The target is flavin reductase from Eubacteriales, possibly just one domain of it.

Target sequence: MDLKRLGQISDSFNLQMPKGVFLSARDEDKDNVMTIGWGSIGVMWGKPVLTVVVRYSRYTAELLKNSDVFTVSVPKAGDMKEELRICGKVSGRDMDKFEKAGLTKAQGRTVNAPVILGCETQFECKILYRQSMEPNLLDGEIDKRHYTDHDYHVFYIGEIVDCY

Starting minibinder sequence: SRRKRRLERDAERLYREMVESGVSETKVEMVMEILARLLRVKNYDKAEEIIEYFLEKLKEEREKQ

The two are predicted to dock like this:
């Protein structure tokens, strides 16, 4: 993915992110989708990257222990609101979220993880760096506002190896 | 220090209780890594807060069945 393309898609990504996008991962024969509302798109190490965060209590975090890839599927603005709601609330540990939310998945064309058909943009990513959030390094007001249950996030920085 | 050693014992107790209560392996590992880093940098107040929170949550879950 070249940097000109990255610039062209960054505005739509950033506008949709707070309304929700789909993060998917796979570990062998197990896969999952979840809604995320926090992340970033940019350049790190001279590469186009996505940064996503997953609370360590979520099933997706378990899948990502044994996988070096993930996908992000971005719905069209205003689309898939109910699907985003379901994938943000229920645990894939207990059910097939794709089926529960009525999502059609396909195999990623570059990485071994599912993508969500019907979304406007697919990002397929290879993880370059992962880091559990360290509360000692976190701004105190953010900690008080977002982590009263101490369910901190893991950061995943992935190179965008395919985007369509 | 004496506080550090006490908190290390409390963290081990929390570890055992999380495992015995069926908390996912990923969550156990992440909580224990966070506590280890806080103890390493001597942020004992935050480490204690987190340990007490999870011990109380586990107690509440047992009492609810």
């Amino acid at each position: 993915m070249d940097l000109k393309r990255l610039g062209q898609i960054s505005d739509s990504f950033n506008l949709q992110m707070p309304k929700g996008v789909f993060l998917s991962a796979r570990d062998e024969d197990k896969d999952n989708v979840m809604t995320i509302g926090w992340g970033s798109i940019g350049v790190m190490w001279g590469k186009p990257v996505l940064t996503v965060v997953v609370r360590y209590s979520r099933y997706t975090a378990e899948l990502l222990k044994n996988s070096d890839v993930f996908t992000v599927s971005v719905p069209k603005a205003g689309d898939m609101k109910e699907e985003l709601r379901i994938c943000g609330k229920v645990s894939g540990r207990d059910m097939d979220k794709f089926e529960k939310a009525g999502l059609t998945k396909a195999q990623g064309r570059t990485v071994n993880a599912p993508v969500i058909l019907g979304c406007e943009t697919q990002f397929e990513c290879k993880i370059l760096y992962r880091q559990s959030m360290e509360p000692n390094l976190l701004d105190g007001e953010i900690d008080k506002r977002h982590y009263t249950d101490h369910d901190y996030h893991v950061f995943y920085i992935g190179e965008i190896v395919d985007c369509y | 220090s004496r506080r550090k050693r006490r908190l290390e014992r409390d963290a081990e107790r929390l570890y055992r209780e999380m495992v015995e209560s069926g908390v996912s392996e990923t969550k156990v590992e992440m909580v224990m890594e966070i506590l280890a880093r806080l103890l390493r940098v001597k942020n004992y107040d935050k480490a204690e807060e987190i340990i007490e929170y999870f011990l109380e949550k586990l107690k509440e879950e047992r009492e609810k069945q």

Every structure and outcome here is a computer prediction, and nothing was measured in a lab.

Q: What does F54E, in the binder's third helix, do to the starting design, our first reference?

A: It gives a poorer predicted binder. F54 rests against target H150, whereas glutamate only grazes target D149, and binder V31 also loses contact with target Y56. An aromatic ring probably suits the histidine better than an acid placed near another acid.

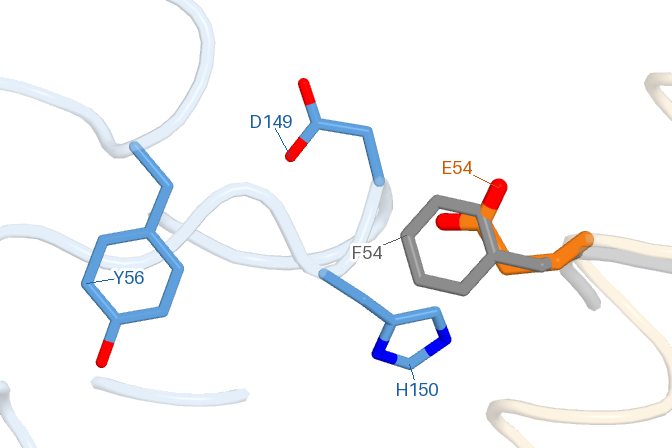
F54E, with the old side chain in gray, the new one in orange, and target Y56, D149 and H150 in blue. In every panel, a dashed line is a polar contact in that particular model; the discussion ignores those that don't recur across predictions.

Q: How does the binder respond to R37T in its second helix?

A: Predicted binding is about the same, so the reference stays. R37 forms a salt bridge with target E134 and a hydrogen bond to the backbone of target S132, while threonine merely brushes E134. Those bonds may be worth little once the cost of immobilizing a long, flexible arginine is paid.

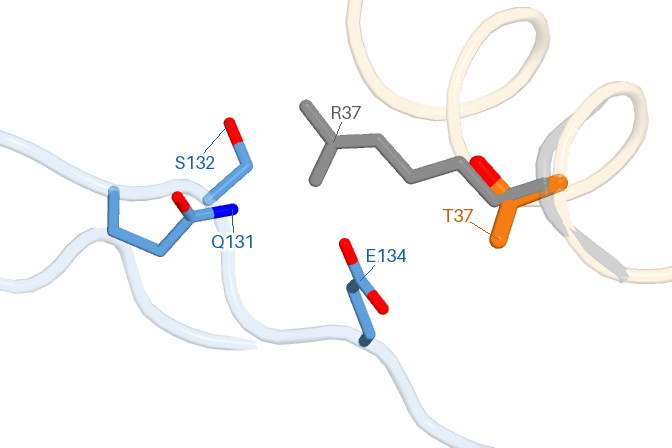
R37T beside target Q131, S132 and E134.

Q: What about reversing a charge in the second helix with E29R?

A: This design is expected to be a weaker binder. E29 makes a salt bridge with target K65, and arginine puts a positive charge next to that lysine instead. Trading attraction for repulsion is the likely cause.

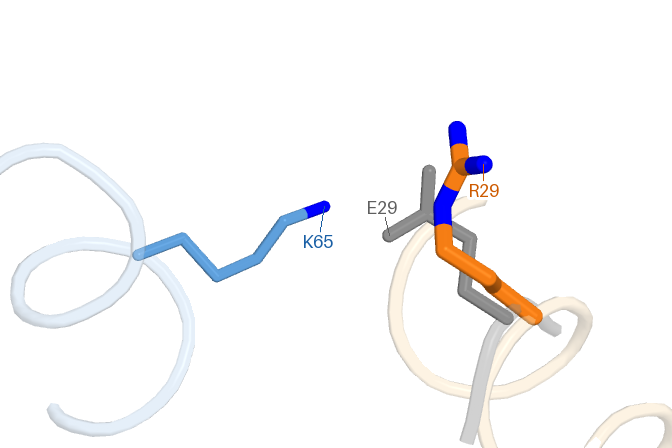
E29R near target K65.

Q: What happens when E29D is paired with Y53S in the third helix?

A: The pair makes a far poorer predicted binder, with no reliable placement on the target. Aspartate has less reach than glutamate toward target K65, and serine lacks the ring that Y53 lays against target D149 and H150. Either change, or both, could be responsible.

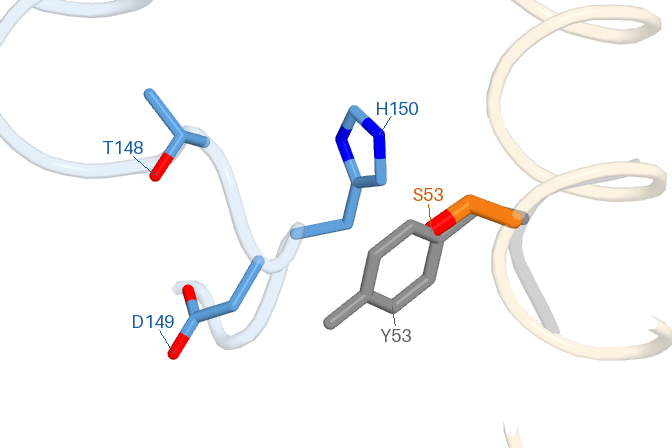
Y53S with target T148, D149 and H150.

Q: How does L38H, in the second helix, fare?

A: It is expected to be a much weaker binder. L38 sits against target N136, but with histidine the model cannot settle on a bound arrangement. A rigid, polar ring may fit badly in a space suited to a nonpolar leucine.

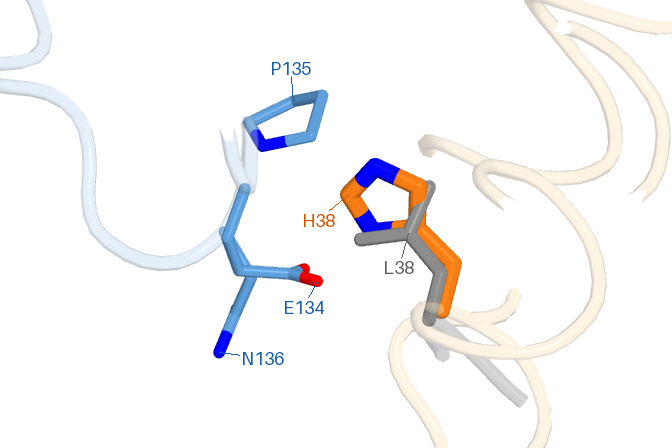
L38H with target E134, P135 and N136.

Q: What comes of T26N in the second helix together with K46H in the third?

A: The result is a far poorer predicted binder whose position on the target is uncertain. In the reference, T26 nestles against target E62 and K65, and K46 forms a salt bridge with target D143. Asparagine lacks threonine's methyl group, and histidine is shorter than lysine and mostly uncharged, but the two effects cannot be separated.

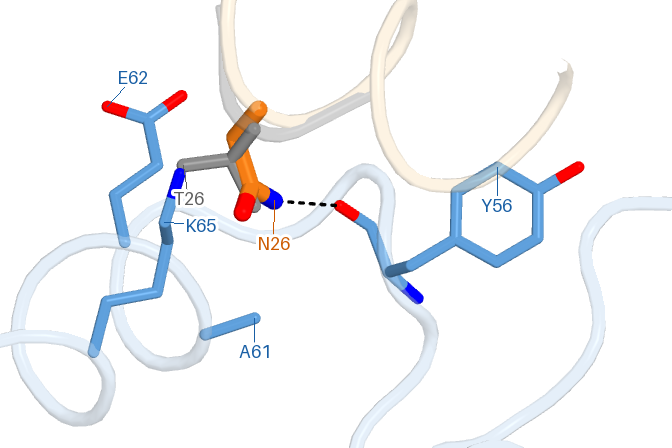
T26N among target Y56, A61, E62 and K65.

Q: Suppose E29R is combined with E33R, one helical turn along?

A: A weaker binder is expected. The salt bridge to target K65 disappears, and R29 finds no lasting partner. Position 33 only skims target S132 with either side chain. Since E29R is unfavorable alone, it may account for the decline.

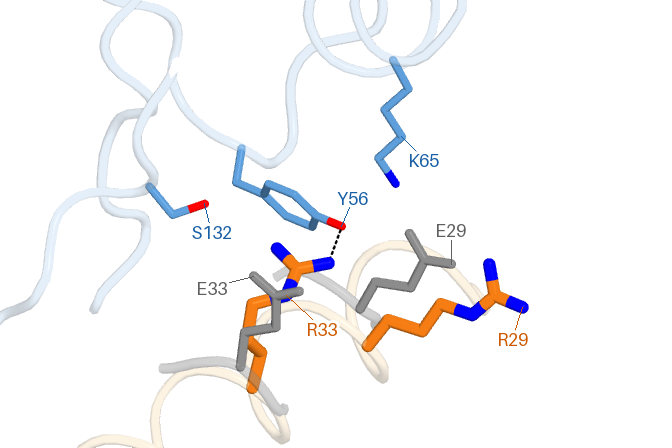
E33R and E29R with target Y56, K65 and S132.

Q: What does M30Y do in the second helix?

A: It yields a better predicted binder and becomes the reference. Methionine touches only target Y56, while tyrosine keeps that contact and extends to S132 and V154 on the target's strands. Binder E33 also gains a hydrogen bond to target S132. The broad ring seems to cover a patch that methionine leaves partly open.

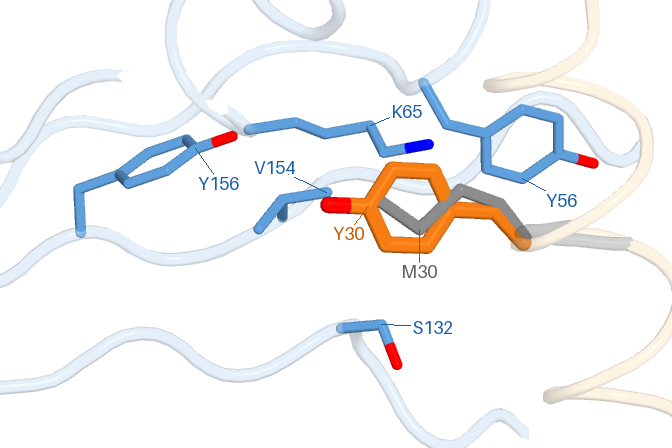
M30Y with target Y56, K65, S132, V154 and Y156.

Q: With Y30 in place, how do V31T and R37T perform together in the same helix?

A: This design is expected to be a stronger binder, and both changes carry forward. T31 has less contact with target Y56 than valine does. T37 gives up the salt bridge to target E134 but still lies against it, and binder K27 now reaches target S57. These contacts do not clearly explain the gain. R37T is neutral alone in the starting design, but that background differs, so neither change can claim the credit.

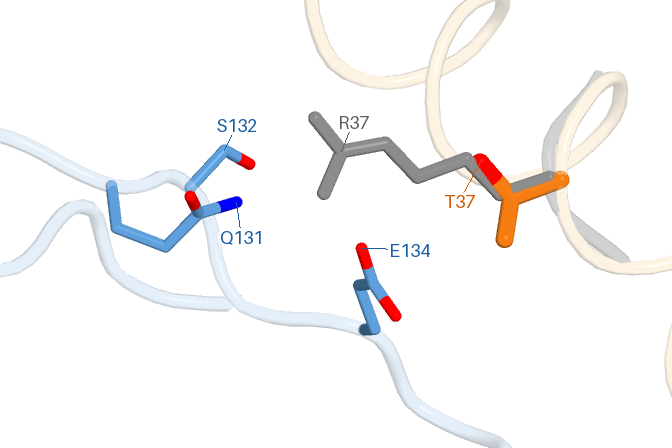
R37T alongside target Q131, S132 and E134.

Q: What is the effect of M18F in the first helix?

A: Predicted binding is essentially unchanged, and M18 stays. Neither methionine nor phenylalanine makes sustained contact with the target, so the ring apparently has nothing to add to the interface.

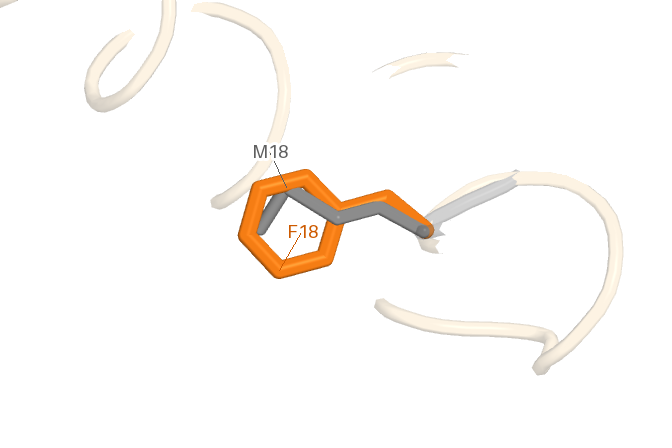
M18F, with no target residue near enough to be drawn.

Q: What if two tyrosines become glycines, through Y30G and Y53G?

A: A far weaker binder is expected, and no dependable complex emerges. The changes remove the ring against target Y56, S132 and V154 and the ring against target D149 and H150. Glycine also tends to destabilize helices, so both contact and fold may suffer.

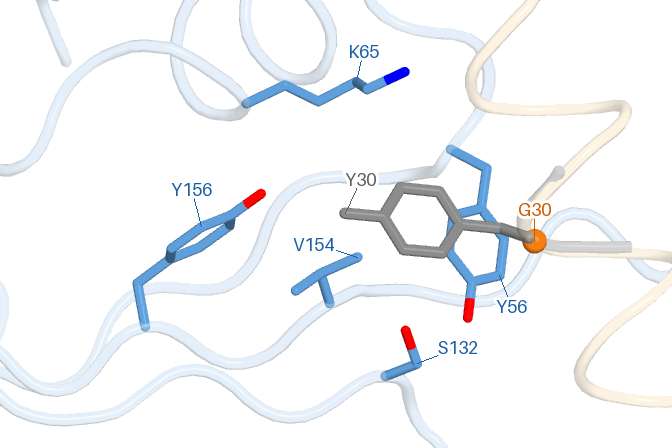
Y30G with target Y56, K65, S132, V154 and Y156.

Q: How does I34A, midway along the second helix, turn out?

A: It is a better predicted binder and takes over as the reference. Isoleucine touches target Y56, P135 and Y152, while alanine keeps only P135. Binder L38, however, now meets P135 too. The smaller side chain, which also favors helices, may let this helix settle more comfortably against the target.

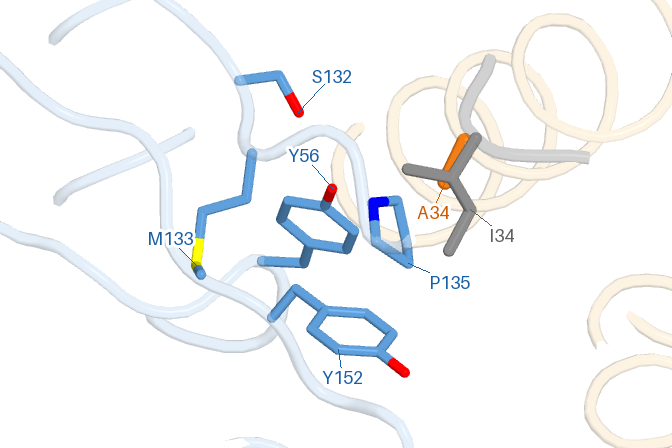
I34A surrounded by target Y56, S132, M133, P135 and Y152.

Q: What follows from V41Y, late in the second helix, along with Y53N?

A: The design is a much poorer predicted binder. Y41 touches target N136, just as valine does. N53 makes a hydrogen bond to target H150 in place of tyrosine's contact with D149 and H150, and binder F54 loses that histidine as well. Lost aromatic contact is a plausible cause, though the added bulk at 41 could contribute.

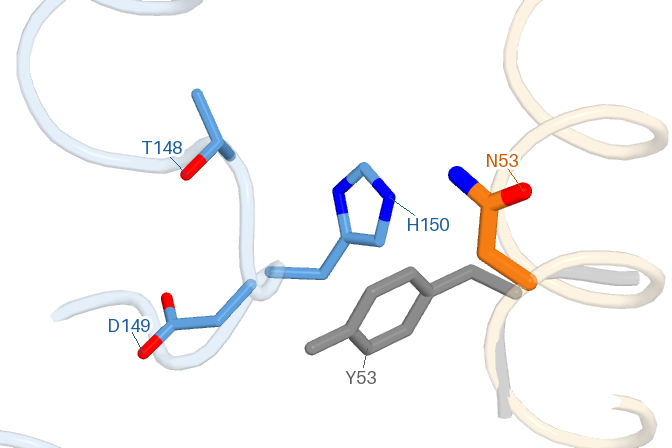
Y53N next to target T148, D149 and H150.

Q: What does Y30A do by itself?

A: It is expected to be a far weaker binder. Alanine still touches target Y56 but cannot reach S132 or V154, and binder L38 loses target P135. With tyrosine outperforming both methionine and alanine, this position appears to need a side chain that spans the whole patch.

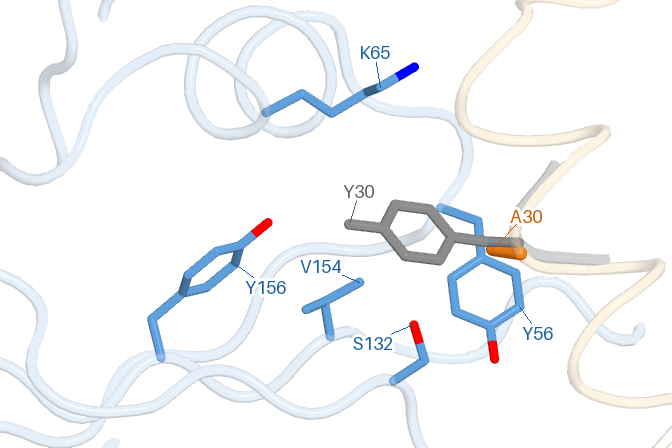
Y30A with target Y56, K65, S132, V154 and Y156.

Q: How do K27I in the second helix and K46Y in the third compare with the reference?

A: Together they make a poorer predicted binder. I27 keeps lysine's contact with target S57 but loses Y56. Y46 replaces the salt bridge to target D143 with hydrogen bonds to target D143 and Y152, and leans on P135 and D143. Binder I50 also gains target Y152. The extra contacts may not repay the lost charge pair or the lost Y56 contact, and the trial cannot say which.

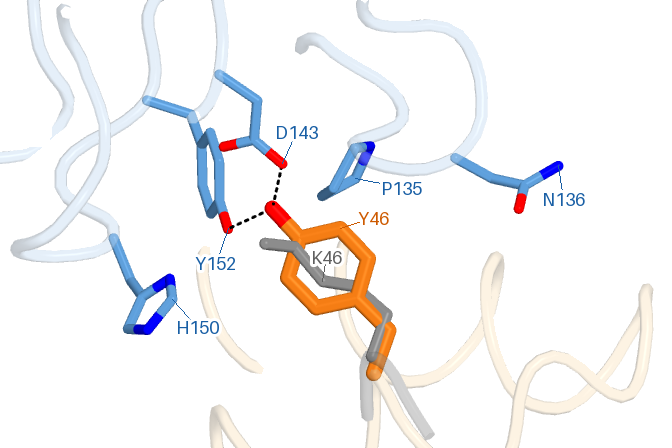
K46Y with target P135, N136, D143, H150 and Y152.

Q: What about A34T together with N43P, in the loop between the second and third helices?

A: Expect a much weaker binder, which the model cannot dock with any certainty. Threonine brings back a branched side chain where A34 meets target P135. Proline cannot supply N43's hydrogen bond to target N136, and it restricts the backbone. Crowding, a distorted loop or both could be at work.

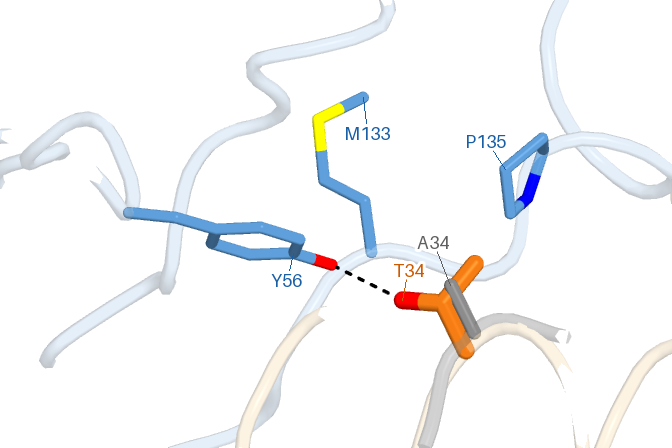
A34T near target Y56, M133 and P135.

Q: What do K27E and V41A, toward opposite ends of the second helix, bring?

A: They give a better predicted binder, which becomes the reference. Like lysine, E27 lies against target Y56 and S57, although it brings a negative charge close to target D151. A41 keeps valine's contact with target N136. The contacts offer no clear reason for the gain. Alanine suits a helix better than valine, but neither change is tested alone.

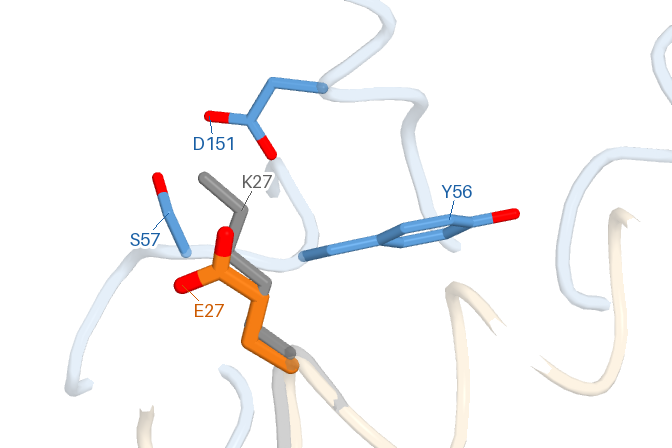
K27E with target Y56, S57 and D151.

Q: What happens when E27Q removes that charge?

A: Predicted binding holds about level, so E27 remains. Glutamine keeps the contacts with target Y56 and S57 without placing a like charge near D151. This suggests that the negative charge is neither a serious burden nor a requirement.

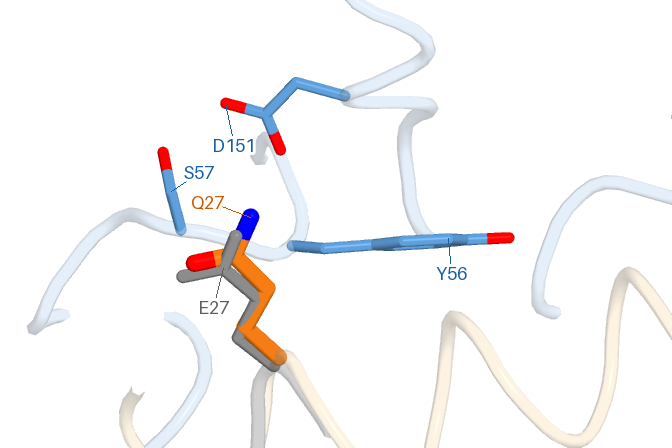
E27Q beside target Y56, S57 and D151.

Q: And how does T31L fare in the second helix?

A: It is expected to bind about as well as the reference, which keeps T31. Threonine only grazes target Y56, and leucine just as lightly touches target Y56 and H150. Neither seems to engage the target enough for the swap to matter.

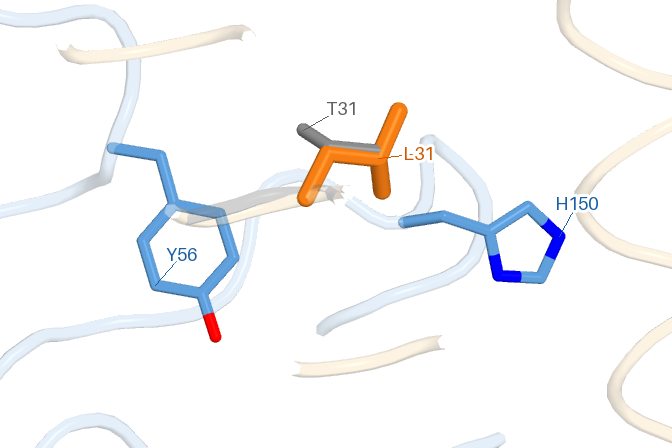
T31L with target Y56 and H150.

The best design overall carries K27E, M30Y, V31T, I34A, R37T and V41A. It is a far better predicted binder than the starting design, and its interface is modelled with confidence.

Final sequence: SRRKRRLERDAERLYREMVESGVSETEVEYTMEALATLLRAKNYDKAEEIIEYFLEKLKEEREKQ

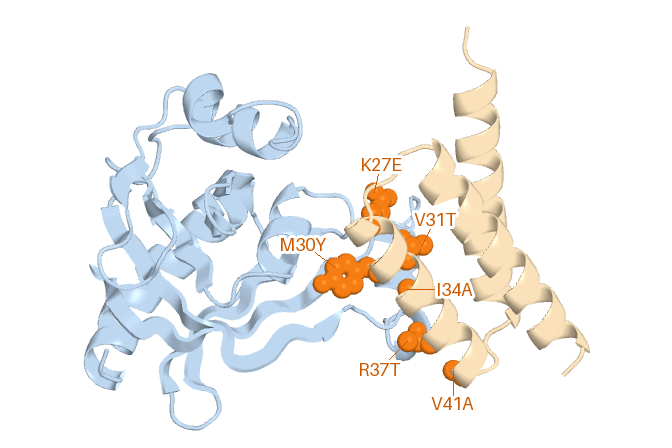
The final complex, with the target in pale blue, the binder in pale orange and the side chains that differ from the start as orange spheres.

Against this target, the predictions favor a binder whose second helix carries most of the interface. Single changes point to a large aromatic ring at 30, covering target Y56, S132 and V154, and a small alanine at 34 against target P135. They also favor leucine at 38 against target P135 and N136, and glutamate at 29 facing target K65. On the third helix, they favor F54 against target H150.

The case for Y53 beside it is less direct: every design that replaces it is a far poorer predicted binder, but each has a second change. The same caution applies to keeping T26 by target E62 and K65, N43 bonded to target N136, and K46 paired with target D143. Positions 18, 31 and 37 appear more tolerant, and 27 accepts glutamate or glutamine.

The predictions argue against shrinking the ring at 30, putting a positive charge at 29, a histidine at 38 or an acid at 54, and restoring isoleucine's bulk at 34. They favor a close fit at these positions over simply adding contacts.